# Mutating a minibinder against a fungal phosphatase-domain protein

The target is a phosphotyrosine protein phosphatase I domain-containing protein from Pucciniomycotina.

Target sequence: MAKLNVMIVCLGNICRSPLGGAVLAHLIKTRGLSADFDRIESCGTAGYHIGEEPDERSVAVCRKHGVPINSLAQQINPQHFHDFDWILASDKNNLKNLQRIQPPGSRAQVVLFGSFDDQQPIADPYYQRDGFEATYDQILRYCNAFLAHLGYGDAQANL

Starting binder: QKLRKVDFEGMIPDEVAAALDEQFHAYKRIVAAAGYSPAQKEEMIDEMMAAIGEVQEALENDDPAYDEKLQALKRIQEKVNP

Modelled complex:
Amino acid sequence: MAKLNVMIVCLGNICRSPLGGAVLAHLIKTRGLSADFDRIESCGTAGYHIGEEPDERSVAVCRKHGVPINSLAQQINPQHFHDFDWILASDKNNLKNLQRIQPPGSRAQVVLFGSFDDQQPIADPYYQRDGFEATYDQILRYCNAFLAHLGYGDAQANL
Amino acid sequence: QKLRKVDFEGMIPDEVAAALDEQFHAYKRIVAAAGYSPAQKEEMIDEMMAAIGEVQEALENDDPAYDEKLQALKRIQEKVNP
């Protein structure tokens, strides 16, 4: 069976997309779905954080919910569109950027992460005083909706 | 040390957002190296964060107030580039 590769994308790959990658990987593991997935990664459309750990606020919210988070920032590149089945954009500007650079003939389905649920963007919490818990809750909801879209139960399977 | 001015002409919204993020990190380094009190540094960083957040939100939403928010941001930047 072919395993699925999923990439979650935001601007800088330190706040939203590392959170998304960590939550999705955790759900896959805890639901016993690891046989169907290979690479669960995150990246940024911009490269100025490459090699950095996630924002301490993303780490803190993951730790509060018992979700491991260990990624280092990377930037989207053309090979990712060939290697990944799903590329999930955090907001509309990320989506437009990804669509602009996607190589012809590449296999990735590039969509808004929120398209599986409420069709809303995930706002960048970096410049908000508070917002990482709300961002976590939104990402969890989107991860559940994404897995349900793929046929892995309903959005509430992790009750 | 002075904050580098950036021309946004020809940039798509995501590129503008990235440039603003880069300017914020440069701003933090300039403020950290300056002789401001700890309370002043915190206020300056908070002010810049809020201003960038307003501009980036306007970019995401195609807000017609984008130019006004960008001008407010530029006024804050002038505090370290007299």

Every structure and every effect on binding here is a computational prediction, and none has been measured.

## Leu20Val + Phe24Arg + Glu60Gly

Leu20Val + Phe24Arg + Glu60Gly is predicted to be strongly destabilizing for binding, so the starting design remains the current lead. Phe24, on the binder's first helix, lies against target Tyr126 and Tyr127, while Leu20 only grazes Tyr127 and Glu60 has no steady partner. The variant cannot be placed reliably on the target. Trading an aromatic ring for a charge beside two tyrosines is a plausible cause.

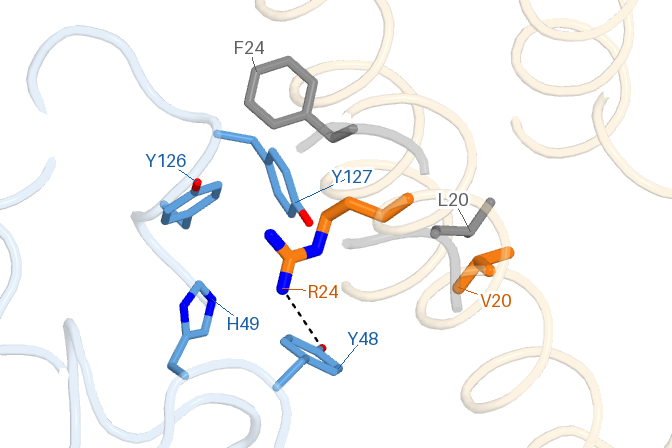
Phe24Arg and Leu20Val near target Tyr126 and Tyr127, with old side chains gray, new ones orange and target residues blue. Throughout, dashed lines are the polar contacts of just the one model drawn; some don't hold up in repeat predictions, and the text doesn't count them.

## Asp21Glu + Glu60Lys

Introducing Asp21Glu + Glu60Lys is expected to lower binding sharply. Binder Asp21 touches target Leu11 and hydrogen-bonds to Tyr127, close to the like charge of target Asp124. Glutamate keeps that charge on a longer arm, while lysine reverses the charge at 60. No trustworthy pose emerges, so contacts cannot apportion the loss.

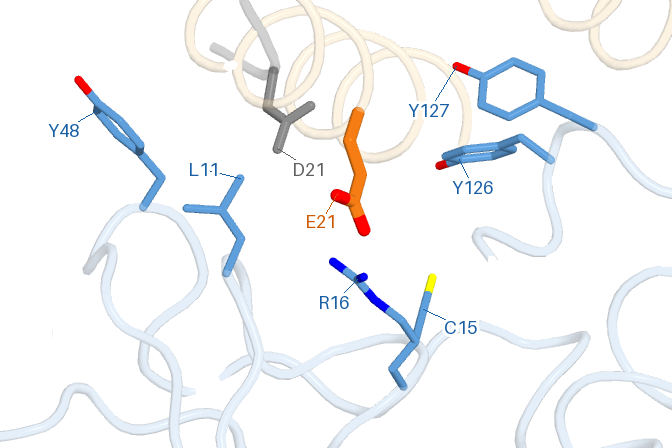
Asp21Glu with target Leu11, Arg16, Tyr48, Tyr126 and Tyr127.

## Ala17Met + Asp21His + Asn61Asp

As far as predicted binding goes, Ala17Met + Asp21His + Asn61Asp is beneficial, and it becomes the current lead. His21 settles against target Tyr48 and Tyr126 and hydrogen-bonds to His49 and Tyr127, although binder His25 gives up its own bond to His49. Met17 adds glancing contacts, and Asp61 makes no steady ones. A largely neutral ring probably suits this aromatic patch better than a carboxylate, though the variant does not isolate it.

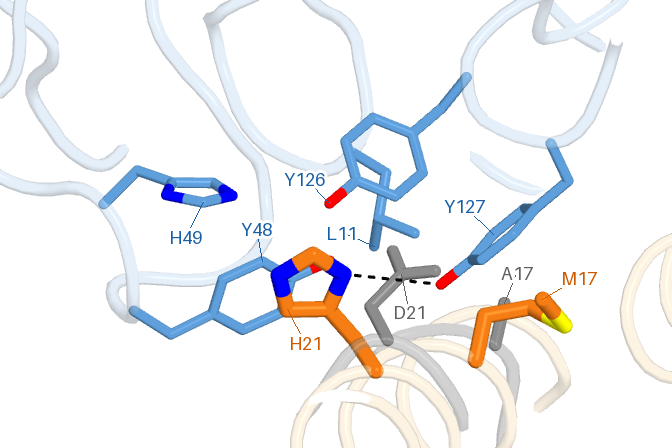
Asp21His and Ala17Met with target Leu11, Tyr48, His49, Tyr126 and Tyr127.

## Pro13Ser + Ala18Met + Phe24Met

With Pro13Ser + Ala18Met + Phe24Met, modelled binding comes out weaker than for the current lead. Ser13 loses proline's contact with target Asn93. Met18 merely brushes target Tyr48, where alanine sat snugly, and Met24 holds target Tyr127 but not Tyr126. The binder also shifts, so these losses need not be local effects.

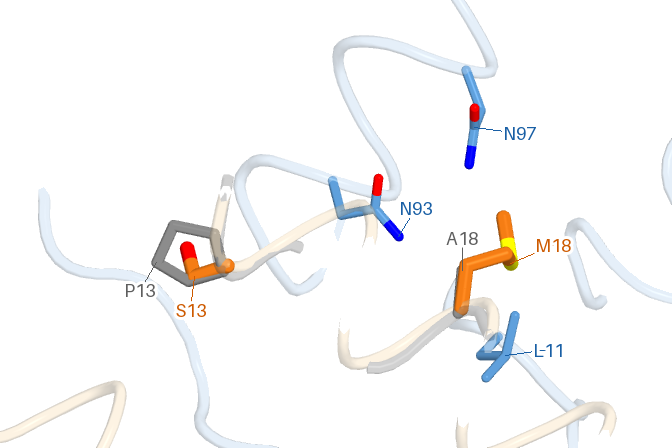
Ala18Met and Pro13Ser near target Leu11, Asn93 and Asn97, with the old binder laid onto the new pose.

## Leu59Ile + Glu60Arg

The computed verdict on Leu59Ile + Glu60Arg is that it destabilizes binding. In the current lead, Glu60 on the second helix rests against target Asp91, Lys92 and Pro121, hydrogen-bonding to Asn93 and the Lys92 backbone. Arginine might seem a better neighbor for Asp91, yet the pose moves and neither new residue finds a lasting contact.

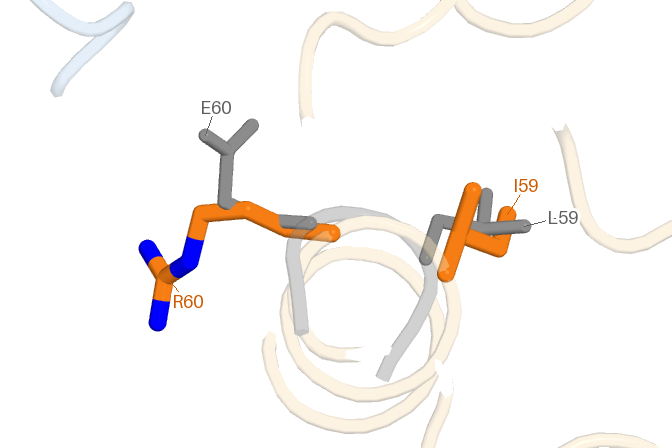
Glu60Arg and Leu59Ile, with the old binder laid onto the new pose.

## Glu15Asp + Ala18Pro

Introducing Glu15Asp + Ala18Pro is predicted to lower binding. The shorter Asp15 loses a faint contact with target Arg100, and position 18 moves from target Tyr48 to Asn93 as the binder repositions. Proline lacks a backbone NH and may distort the first helix here.

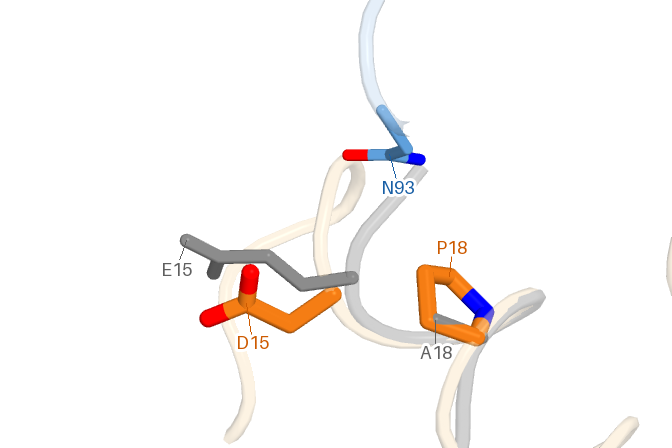
Ala18Pro and Glu15Asp with target Asn93, the old binder superposed on the new pose.

## Ile12Phe + Met49Gln + Glu60Lys

For modelled binding, Ile12Phe + Met49Gln + Glu60Lys is detrimental. Phe12, in a binder loop, loses isoleucine's contact with target Asn97, and Lys60 leaves the target's Lys92 region to skim Gln128. Gln49 stays on target Tyr127 and adds a hydrogen bond to the Tyr126 backbone, but the new contacts of this shifted pose apparently do not compensate.

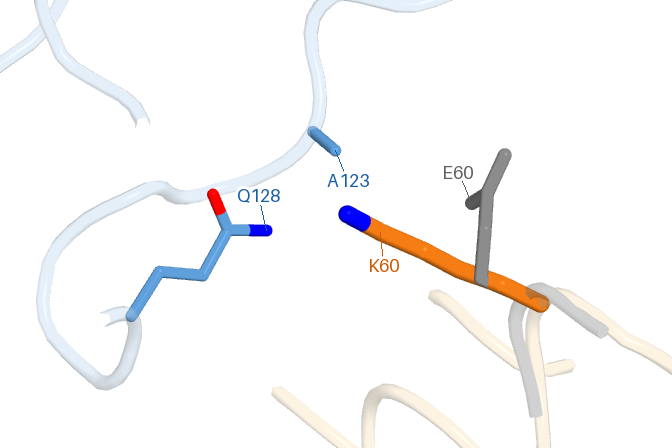
Glu60Lys near target Ala123 and Gln128, the old binder superposed on the new pose.

## Gly53Arg

With Gly53Arg, predicted binding comes out much stronger, and this variant becomes the current lead. Glycine on the second helix hardly reaches target Tyr127. Arginine lies along Tyr127 and Gln128 and hydrogen-bonds to the Tyr127 backbone. As a lone mutation it earns the credit, probably by filling vacant space against this loop, even though binder His21 and Glu60 each lose a hydrogen bond.

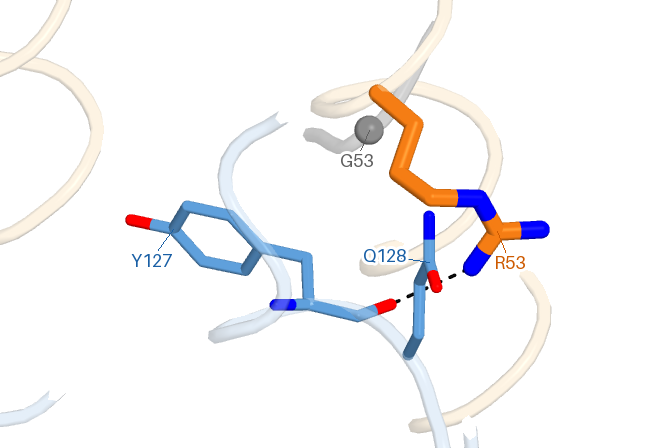
Gly53Arg beside target Tyr127 and Gln128.

## Ile12Val + Asp14Gln + Glu60Tyr

Ile12Val + Asp14Gln + Glu60Tyr is computed to be severely destabilizing for binding. Binder Asp14 hydrogen-bonds to target Thr45, Asn94 and Asn97, whereas the longer, neutral glutamine keeps only the Asn97 bond. Val12 lets go of target Asn97 and Arg100, and Tyr60 lacks the bond to the target's Lys92 backbone. These losses seem to outweigh any relief from removing two acids near target Asp91.

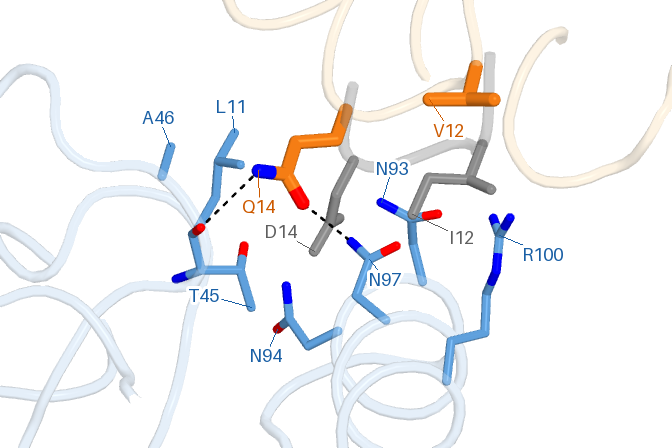
Asp14Gln and Ile12Val with target Thr45, Asn94, Asn97 and Arg100.

## Pro13Gly + His25Glu

Introducing Pro13Gly + His25Glu is expected to raise binding, and both mutations are carried forward. Gly13 touches target Asn93 less than proline does, and Glu25 hydrogen-bonds to target Tyr126 just as histidine does. The gain may lie elsewhere: binder Asp14 now bonds to the target's Asn94 backbone, Lys28 to target Tyr126, and the Glu42 backbone to target Arg129, though binder Gln56 releases target Asp124.

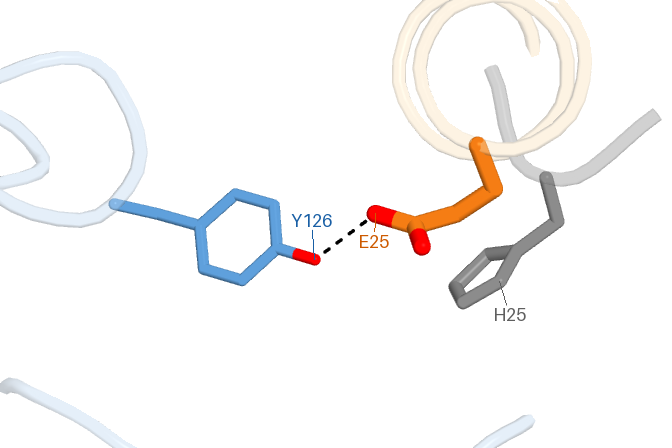
His25Glu beside target Tyr126.

## Ile12Thr + His21Pro

As far as predicted binding goes, Ile12Thr + His21Pro is highly detrimental. Thr12 loses target Asn97 and Arg100, while Pro21 gives up target Tyr48 and only grazes Tyr126 and Tyr127. Binder Asp14 also loses its bond to target Thr45. Proline probably disturbs the helix as well as removing the histidine's packing surface.

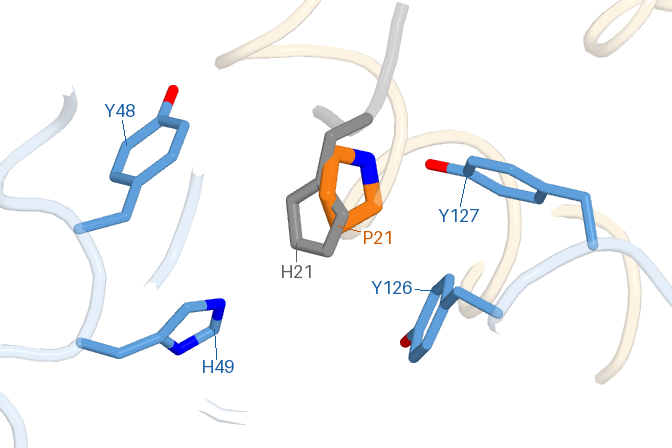
His21Pro with target Tyr48, His49, Tyr126 and Tyr127.

## Leu20Phe + His21Lys

With Leu20Phe + His21Lys, computed binding is weaker than for the current lead. Phe20 remains as marginal to target Tyr127 as leucine. Lys21 keeps the packing against target Tyr48 and Tyr126 and even adds a hydrogen bond to His49. The contacts do not explain this loss.

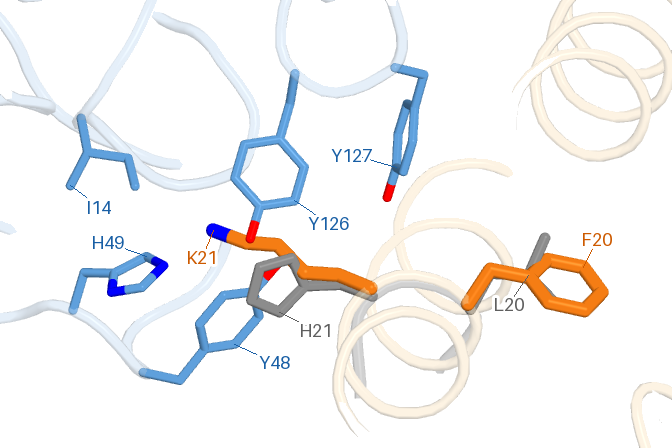
His21Lys and Leu20Phe with target Tyr48, His49, Tyr126 and Tyr127.

## Gly13Pro + His21Asp + Glu60Asp

The prediction for Gly13Pro + His21Asp + Glu60Asp is a large destabilization of binding. Pro13 regains target Asn93. Asp21 hydrogen-bonds to target Tyr48 and Tyr127 but leaves Tyr126, and Asp60 keeps the bond to the target's Lys92 backbone without glutamate's packing. The cost of desolvating an acid among tyrosines and the shorter reach at 60 could both contribute.

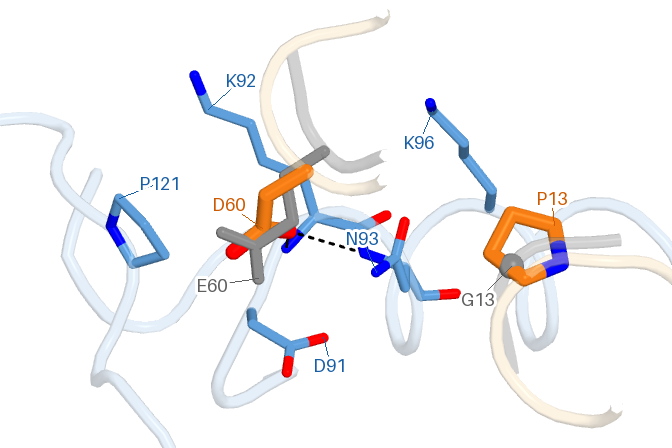
Glu60Asp and Gly13Pro with target Asp91, Lys92, Asn93 and Pro121.

## Ala18Leu + Glu42Phe + Gln56Asn

Introducing Ala18Leu + Glu42Phe + Gln56Asn raises modelled binding, making this the current lead. Leu18 fits against target Ala46 and Tyr48, where alanine's contacts have become slight. Phe42 keeps the backbone hydrogen bond to target Arg129 and adds packing against it. Position 56 switches its hydrogen bond from target Asp91 to Asn93. Extra packing from both helices is a likely reason, but the contributions cannot be separated.

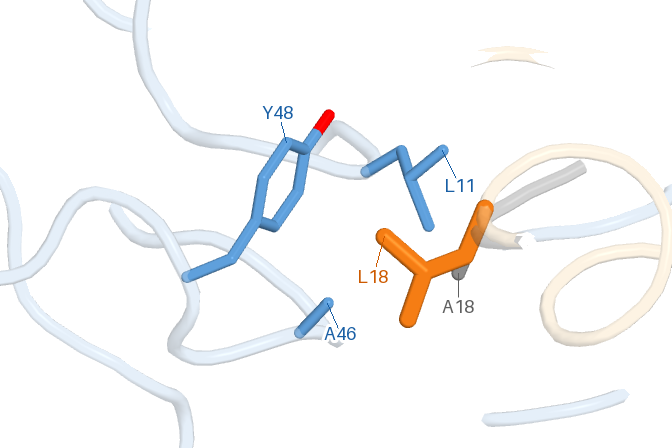
Ala18Leu with target Leu11, Ala46 and Tyr48.

## His21Met + Asn56Tyr

For expected binding, His21Met + Asn56Tyr is detrimental. Met21 holds target Tyr48 but loses Tyr126. Tyr56 exchanges the bond to target Asn93 for bonds to Asp91 and the Ile122 backbone, and leans on target Ala123. These additions may not repay the lost bridge between the target's two tyrosines.

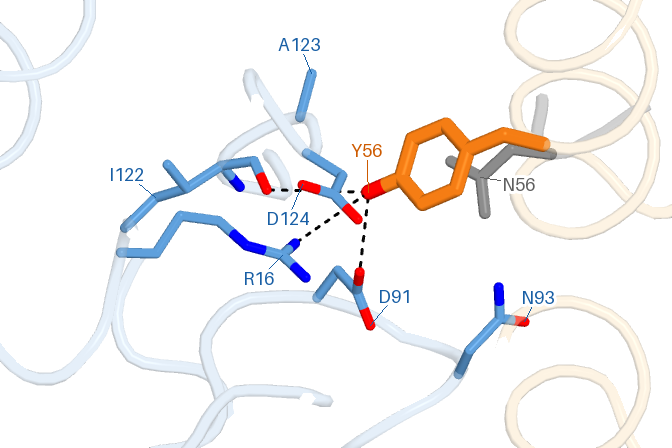
Asn56Tyr with target Asp91, Asn93, Ile122 and Ala123.

## The final design and what the target favors

The best design, predicted to bind far better than the start, carries Pro13Gly + Ala17Met + Ala18Leu + Asp21His + His25Glu + Glu42Phe + Gly53Arg + Gln56Asn + Asn61Asp.

Final binder: QKLRKVDFEGMIGDEVMLALHEQFEAYKRIVAAAGYSPAQKFEMIDEMMAAIREVNEALEDDDPAYDEKLQALKRIQEKVNP

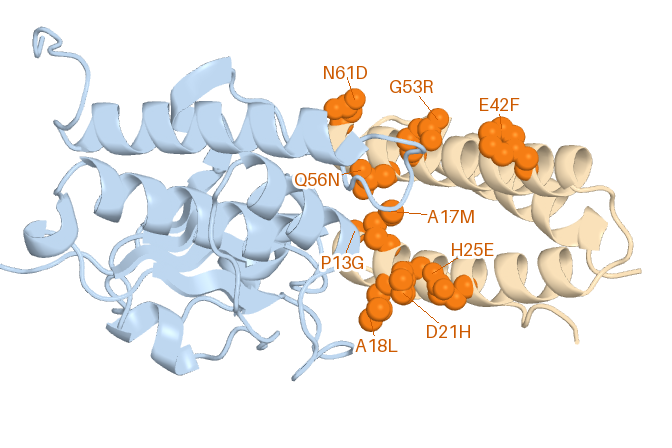
The final complex, with the target pale blue, the binder pale orange and side chains that differ from the start as orange spheres.

The predictions favor a binder that surrounds the target's Tyr126 to Arg129 loop. Binder Phe24, Phe42, Met49 and Ile52 supply nonpolar packing, Glu25 and Lys28 hydrogen-bond to target Tyr126, and Asp46 forms a salt bridge with target Arg129. Arginine at binder position 53, long enough to reach that loop's backbone, is the only individually demonstrated predicted gain.

Combined mutations point less directly to histidine at 21, spanning target Tyr48 and Tyr126, and leucine at 18. Facing the target's polar Asp91 to Asn97 stretch, the predictions favor keeping binder Ile12 for packing, Asp14 for its hydrogen bonds and Glu60 for both. They disfavor variants that replace those two acids, despite nearby target Asp91, as well as those that remove the rings at 21 or 24 or put proline at 18 or 21.